# Reading the interface between a minibinder and a DUF433 protein

The target was a DUF433 domain-containing protein from the bacterial phylum Chloroflexota. Its site combined helical surfaces, where hydrophobic side chains lay among charged ones, with loops that offered exposed backbone for hydrogen bonding. All the structures and binding outcomes described here were computed, and none was measured.

Target sequence: MISMTAPATVVDIGSLLERTPGVVGGDLCLKGTRITIENVAMRYQTGITAEEMAAGNPDLSPALFHAGIAYYLANRALVDARIEKMVQWEERERKKFPNGVTSENAHLLELPDW

Starting binder, 90 residues: MEQLIRLIRLDILFAKIELEEAAKKASKKELEKIFKSIFKNILKQNKAALKKLKKKEAKEIVKEIYDNLMKQLKKYGDYEEFDYDFDFDD

The predicted pose of the binder on its target:
Amino acid sequence: MISMTAPATVVDIGSLLERTPGVVGGDLCLKGTRITIENVAMRYQTGITAEEMAAGNPDLSPALFHAGIAYYLANRALVDARIEKMVQWEERERKKFPNGVTSENAHLLELPDW
Amino acid sequence: MEQLIRLIRLDILFAKIELEEAAKKASKKELEKIFKSIFKNILKQNKAALKKLKKKEAKEIVKEIYDNLMKQLKKYGDYEEFDYDFDFDD
Repeated sequence: MISMTAPATVVDIGSLLERTPGVVGGDLCLKGTRITIENVAMRYQTGITAEEMAAGNPDLSPALFHAGIAYYLANRALVDARIEKMVQWEERERKKFPNGVTSENAHLLELPDW
Repeated sequence: MEQLIRLIRLDILFAKIELEEAAKKASKKELEKIFKSIFKNILKQNKAALKKLKKKEAKEIVKEIYDNLMKQLKKYGDYEEFDYDFDFDD
């Protein structure tokens, strides 16, 4: 494609986030990735900027990380609650299965219904 | 610090799930490559946060990530330990 300046095409910011069946249980992710909104939000909570996140993912546009942060800030209560559920779920699984993931326990690692 | 540890624990858990899924269909050699890629990506994703810590603490966390993932990998076959080096200078 030679259209390097495609002014007729405008990126819908919402399109930078997507749910894909079979990817992290269908959780909302940065487009084309397995990076969840919860993941972006937790990194943001530790003081990491979108630019710092993008530096660790050089093949990804910083716009993806900005979109994820914007979604989190617009939906803070919802995302914080999902983070807490995921953290509690991980803590239970780690205590319950200290020897890691097996075929016996893999189905128990599905993200809880919110 | 507590938030970083919580995040890394989730990263490890999701990496273990990815390894389990890959182990169903990957050869030993393919699975080892997938493991190394996963480990490298976790370090990349957390590099900025790890650089804000003292080097000793950061190295301990990186070792914990490696040890947890290697323990999982070894459930799928005989895999040798490998040397890794987390570069704080980038």

At the start, the binder's first helix lay across the target's Met42, Arg43, Met86 and Trp89. Its second helix met the target between Arg43 and Gly56, and its third reached the target loop around Asn99 and Val101. Each variant was made from, and compared with, the best design so far, called the reference.

## Polar contacts across the three helices

With glutamate in place of the binder's Gln45, the predicted interface was worse than that of the starting design. This helix 2 glutamine had made hydrogen bonds to the target's Arg43, one through its own backbone. A negative charge might seem a natural partner for arginine, but the variant could not be placed reliably on the target, leaving the cause uncertain.

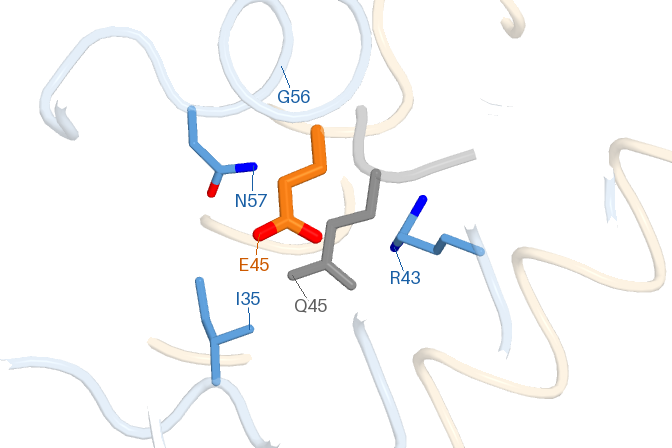
Glutamate in place of binder Gln45, with the old side chain gray, the new one orange, and target Ile35, Arg43, Gly56 and Asn57 blue. Only one of the repeated predictions is pictured each time, with dashes for its possible hydrogen bonds; the text follows the consensus of the predictions, so the two can differ.

The model suggested that tyrosine in place of the binder's Arg9 left affinity far lower than before. From helix 1, the arginine had rested against the target's Glu90 and Arg94, despite sharing the latter's charge. No dependable binding arrangement emerged with tyrosine, so a flexible, charged chain may have suited this spot better than a ring.

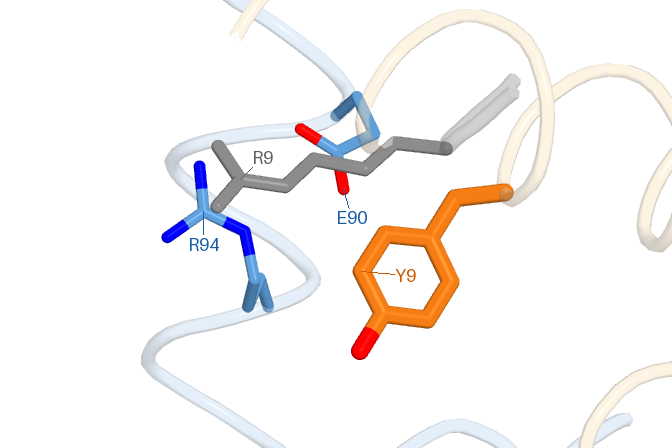
Tyrosine in place of binder Arg9, with target Glu90 and Arg94.

When introduced into helix 3, asparagine in place of Lys75 greatly improved predicted binding. Like the lysine, it hydrogen-bonded to the backbone of the target's Asn99, and it also lay against Thr102. Helix 1 gained contacts too: binder Leu4, Leu10 and Leu13 reached target Thr46, Trp89 and Glu93, respectively. The shorter side chain may have let the whole binder settle more closely. This variant became the reference.

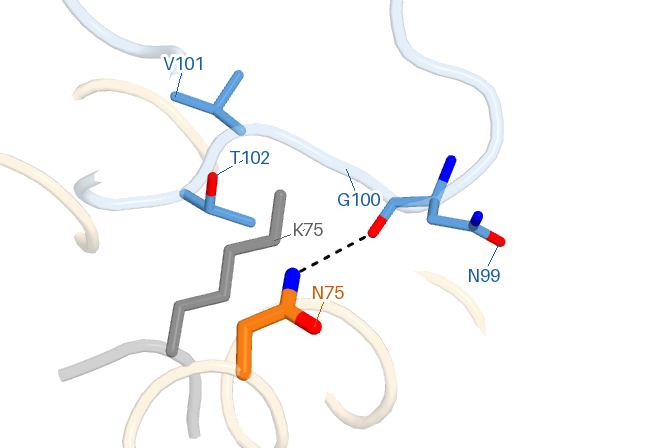
Asparagine in place of binder Lys75, beside the target loop from Asn99 to Thr102.

Threonine in place of the binder's Lys52 made for a much worse binder in the prediction. The lysine had reached from helix 2 to the backbone of the target's Gly47, whereas threonine, probably too short, found no lasting partner. The three leucine contacts just gained also disappeared, although binder Asp11 and Phe14 picked up others.

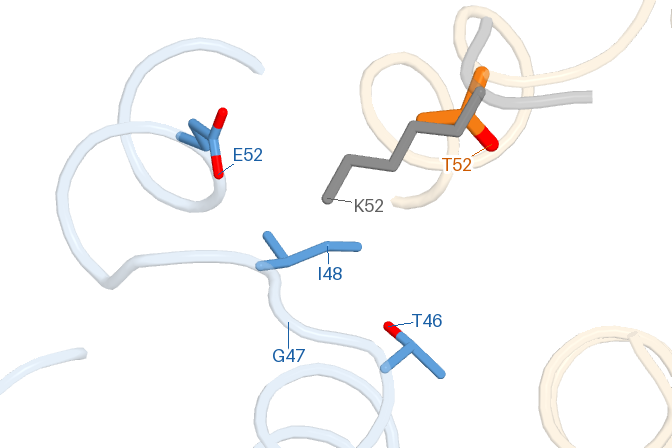
Threonine in place of binder Lys52, with target Thr46, Gly47, Ile48 and Glu52.

## Around the target's Arg43

Glutamate in place of the binder's Leu7 produced far looser modelled binding than the reference. This helix 1 leucine had nestled against the target's Met42 and Arg43, and the variant yielded no trustworthy complex. The position probably called for a hydrophobic group, since burying a carboxylate is costly even with an arginine nearby.

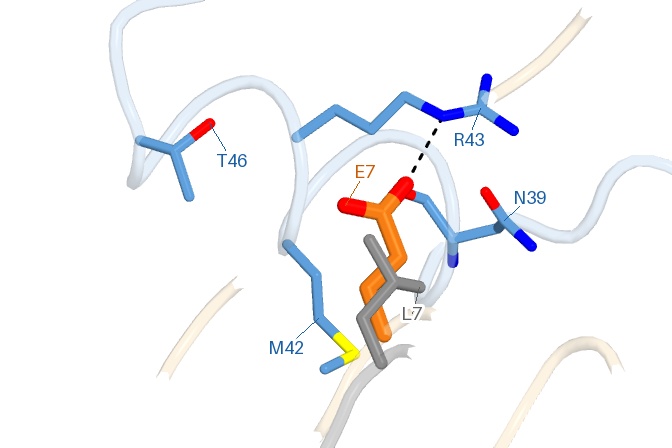
Glutamate in place of binder Leu7, with target Asn39, Met42, Arg43 and Thr46.

Leucine in place of Asn46, on helix 2, was predicted to reduce affinity sharply. The asparagine had hydrogen-bonded to the target's Arg43, which a leucine side chain cannot do, and the new residue made no consistent contact. The binder shifted, and Leu4, Leu10 and Leu13 each lost a target partner. That hydrogen bond may have helped to hold the binder in position.

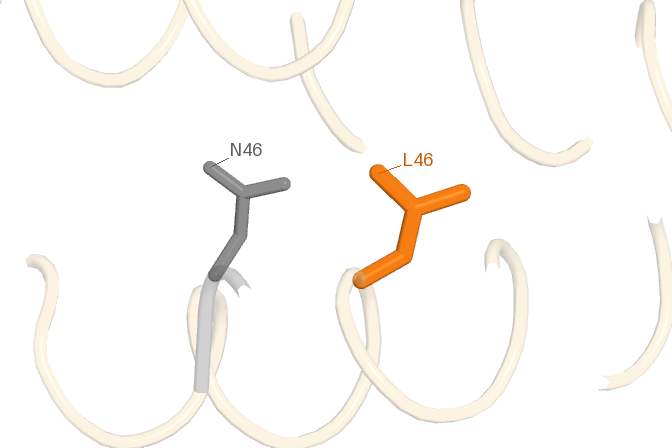
Leucine in place of binder Asn46, with the old binder overlaid on the new pose and no target residue near enough to draw.

## The target loop around Val101

With arginine in place of Glu20, on helix 1, the predicted interface was better than that of the reference. Glutamate had touched the target's Val101, Thr102 and Ala106, while arginine kept only Val101. Binder Leu10, Ile17 and Lys71 each lost an interaction as well, so the contacts did not explain the gain. Arg20 joined Asn75 in the new reference.

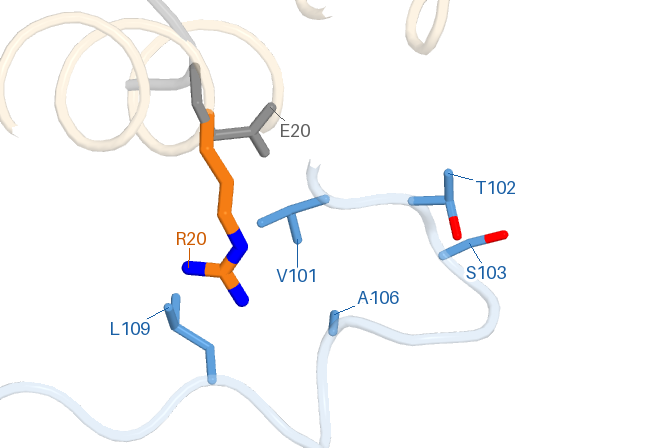
Arginine in place of binder Glu20, with target Val101, Thr102, Ser103, Ala106 and Leu109.

The model suggested that lysine in place of Gln3, alanine in place of Lys44 and glutamate in place of Asn75 together left the binder's affinity far lower. Position 3 gave up the target's Gln45 and only grazed Thr46, while position 44 kept just a faint touch on Gly56 and Asn57. Glu75 hydrogen-bonded to the target's Ser103 instead of the Asn99 and Val101 backbone, and the binder moved. With a replacement on every helix, none could be blamed alone.

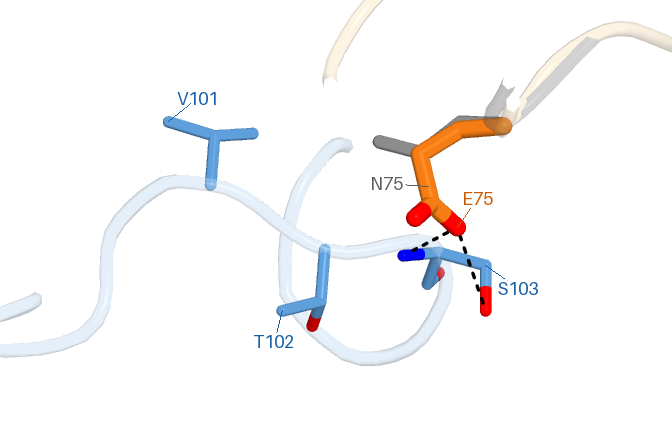
Glutamate in place of binder Asn75, with target Val101, Thr102 and Ser103 and the old binder overlaid on the new pose.

## The face of helix 1 and its neighbours

When introduced into helix 1, tyrosine in place of Arg6 severely impaired predicted binding. Both side chains lay against the target's Val87, but only arginine formed a salt bridge with Glu84. The binder also changed position, separating its Leu4 from the target's Thr46. Either the lost charge or the bulky ring could have been responsible.

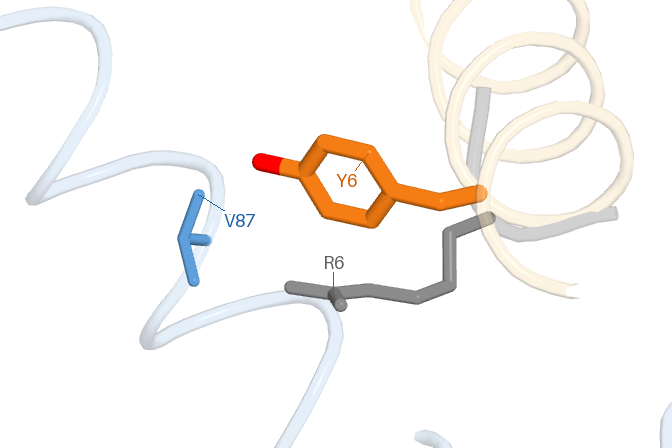
Tyrosine in place of binder Arg6, beside target Val87, with the old binder overlaid on the new pose.

Valine in place of Phe14, isoleucine in place of Ala48 and arginine in place of Lys52 added up to a far worse binder in the model. The phenylalanine had covered the target's Met86, Trp89 and Trp114, whereas the smaller valine met only Val24. Ile48 touched the target's Glu52, as alanine had. Arg52 kept neither the lysine's hydrogen bond to target Gly47 nor its salt bridge to target Glu52. Positions 14 and 52 were thus both plausible sources of the decline.

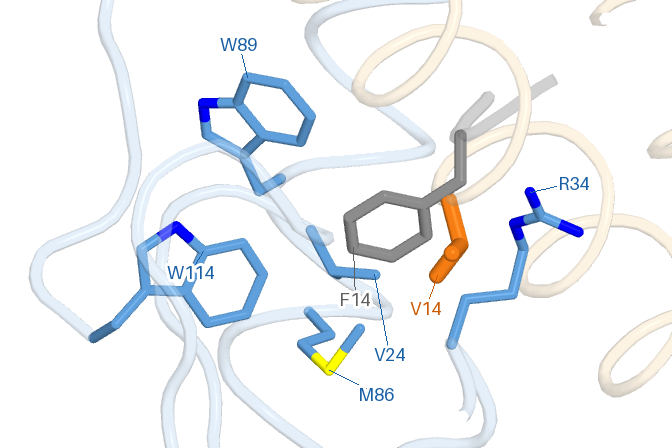
Valine in place of binder Phe14, with target Val24, Arg34, Met86, Trp89 and Trp114.

Glutamate in place of Asp11, glutamate in place of Arg20 and tyrosine in place of Glu64 produced tighter computed binding than the reference. Binder position 11 kept its salt bridge to the target's Arg43, and the restored Glu20 touched target Val101 and Thr102. Position 64, on helix 3, had no regular target partner before or after. Binder Leu10 and Ile17 regained target Trp89 and Leu109, and Lys71 bonded to the backbone of target Pro98, though Lys52 lost its bond to target Gly47. Better seating of helix 1 may have helped, but no single replacement could take the credit. All three passed into the reference.

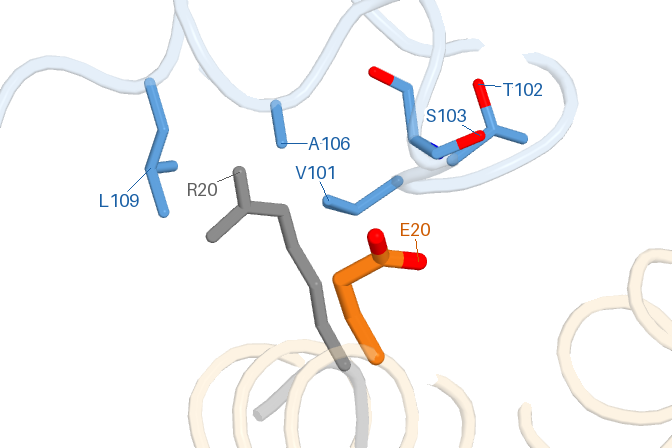
Glutamate in place of binder Arg20, with target Val101, Thr102, Ser103, Ala106 and Leu109.

Alanine in place of Leu4, lysine in place of Leu10 and asparagine in place of Glu20, all on helix 1, were predicted to reduce affinity greatly. The variant had no reliable placement on the target. In the reference, Leu4 and Glu20 had touched opposite ends of the site, while Leu10 sat among the target's Met42, Met86, Trp89 and Glu90. A charge in that largely hydrophobic pocket was a likely problem, although it was not tested alone.

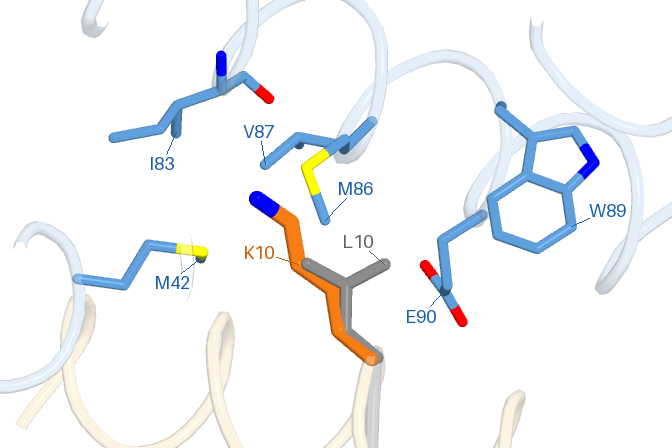
Lysine in place of binder Leu10, overlaid on the earlier pose among target Met42, Met86, Trp89 and Glu90.

With isoleucine in place of Arg6, phenylalanine in place of Glu11 and methionine in place of Lys44, the binder's predicted interface was far worse than that of the reference. Ile6 kept the target's Val87 and added Met42. However, Phe11 gave up the salt bridge to target Arg43 and merely brushed Asn39, and Met44 loosened the contact with target Gly56. Leaving Arg43 without its acidic partner may have outweighed the added hydrophobic contact.

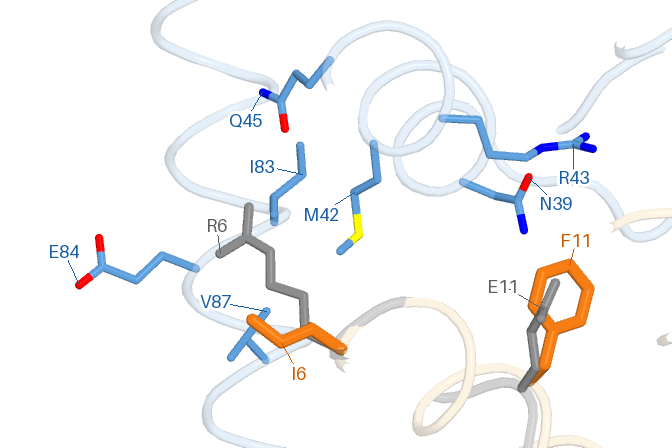
Isoleucine in place of binder Arg6 and phenylalanine in place of Glu11, with target Asn39, Met42, Arg43 and Val87.

The model suggested that phenylalanine in place of Leu10, aspartate in place of Glu11 and serine in place of Lys44 left the binder's affinity much lower. Asp11 retained the salt bridge to target Arg43 and bonded to Asn39, and Ser44 added a hydrogen bond to the backbone of target Gly56. Phe10 kept the target's Met86 and Trp89 but lost Met42 and Glu90. Since aspartate had served in earlier references, a poorly fitting ring was a reasonable, though unproven, explanation.

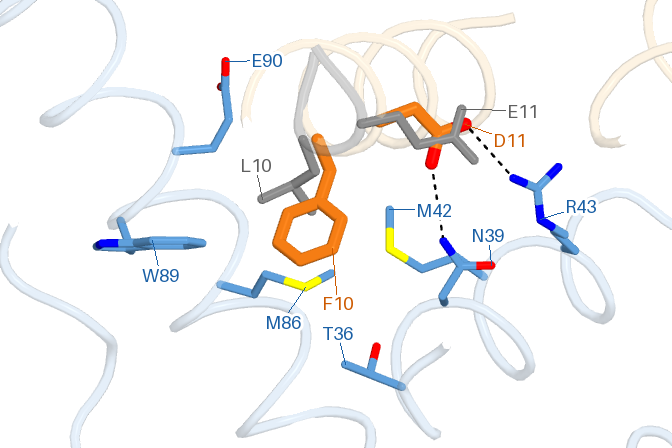
Phenylalanine in place of binder Leu10 and aspartate in place of Glu11, with target Asn39, Met42, Arg43, Met86 and Trp89.

## Helix 1 and the helix 3 edge

When introduced together, phenylalanine in place of Leu7, tyrosine in place of Leu13 and asparagine in place of Lys71 badly impaired predicted binding. Binder Leu7 had lain on target Met42 and Arg43, Leu13 on target Trp89, Glu90 and Glu93, and Lys71 had hydrogen-bonded to target Pro98 and Asn99. Two larger rings may have crowded the interface, but there was no dependable structure in which to check.

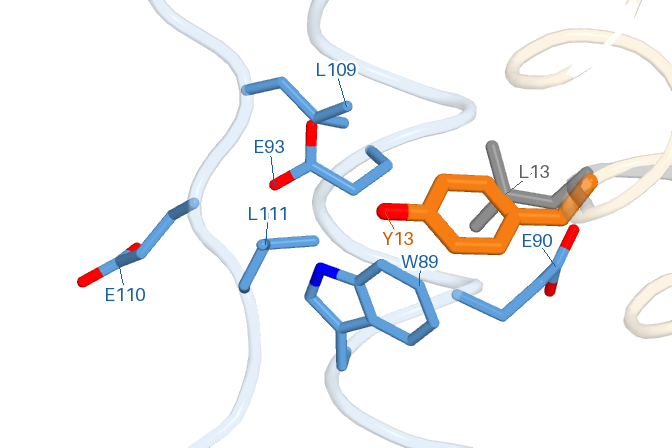
Tyrosine in place of binder Leu13, overlaid on the earlier pose with target Trp89, Glu90, Glu93 and Leu109.

Lysine in place of Gln3, histidine in place of Lys52 and methionine in place of Lys71 amounted to a roughly neutral change in predicted binding. Binder Lys3 still touched the target's Gln45, and His52 hydrogen-bonded to the target's Glu52 where lysine had made a salt bridge. Met71 lost the lysine's hydrogen bonds but stayed against target Asn99. These positions seemed to tolerate side chains that kept a partner, although opposing effects might have cancelled. The reference stayed as it was.

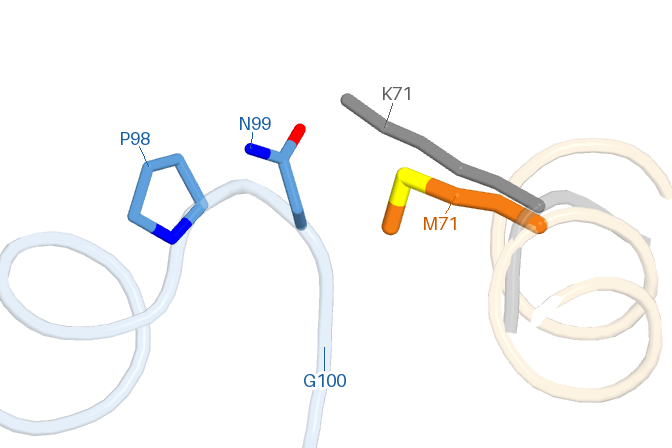
Methionine in place of binder Lys71, with target Pro98, Asn99 and Gly100.

Lysine in place of both Arg6 and Arg9, with leucine in place of Gln72, produced far looser modelled binding. The binder's arginines had rested on target Val87, Glu90 and Arg94, and its glutamine had hydrogen-bonded to the backbone of target Val101. The variant's position on the target was too uncertain to interpret. Because charge was conserved, the loss may have come from arginine's broader tip or glutamine's hydrogen bond going missing.

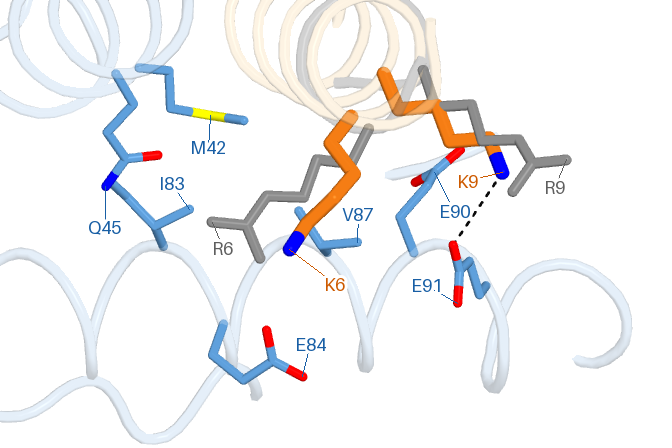
Lysines in place of binder Arg6 and Arg9, with target Glu84, Val87, Glu90 and Glu91.

Lysine in place of Arg9, methionine in place of Phe14 and leucine in place of Lys71 were predicted to reduce the binder's affinity steeply. No credible complex emerged. The replacements removed the arginine beside target Glu90 and Arg94, the ring against target Met86 and Trp89, and the amine that bonded to the target loop. An earlier variant had tolerated methionine at position 71, which pointed tentatively to the two helix 1 replacements.

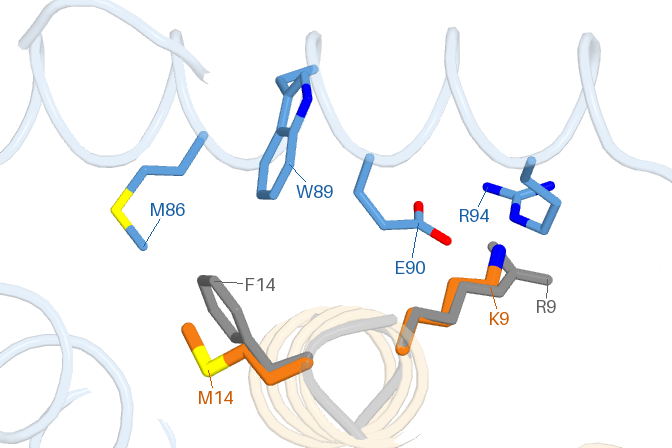
Methionine in place of binder Phe14 and lysine in place of Arg9, overlaid on the earlier pose with target Met86, Trp89, Glu90 and Arg94.

## What this target wants from a binder

The best design carried glutamate in place of Asp11, tyrosine in place of Glu64 and asparagine in place of Lys75, with position 20 back at its original glutamate. Its predicted binding was far better than that of the start, and its interface was modelled with confidence.

Final binder sequence: MEQLIRLIRLEILFAKIELEEAAKKASKKELEKIFKSIFKNILKQNKAALKKLKKKEAKEIVKYIYDNLMKQLKNYGDYEEFDYDFDFDD

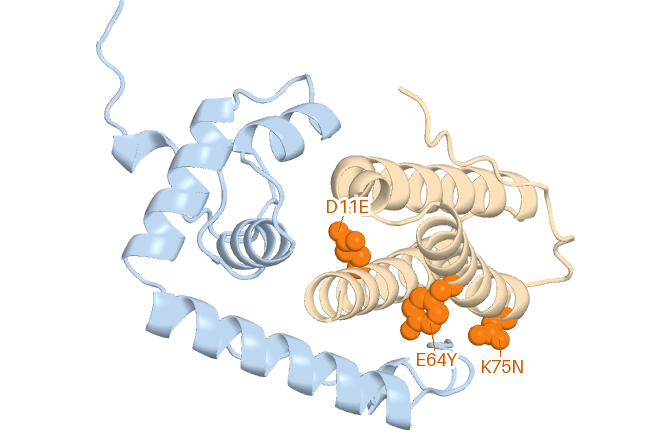
The whole final complex, with the target pale blue, the binder pale orange and the side chains that differ from the start as orange spheres.

The predictions favored a hydrophobic stripe along helix 1, with leucines at 7, 10 and 13 and phenylalanine at 14 covering the target's Met42, Met86 and Trp89. Beside it, they favored arginines at binder positions 6 and 9, and polar partners for the target's Arg43: an acid at 11, glutamine at 45 and asparagine at 46. Binder position 52 appeared to need a side chain that stayed in contact near the target's Glu52, as lysine and histidine did. The clearest single gain came from asparagine at 75, a short, neutral hydrogen-bonding group against the target's Asn99 loop.

The changes to avoid, according to the predictions, were glutamate at binder position 7 or 45, tyrosine at 6 or 9, leucine at 46 and threonine at 52. Combined replacements also argued, less directly, against charging Leu10, enlarging the stripe's leucines into aromatic rings, or removing the ring at 14 or the acid at 11.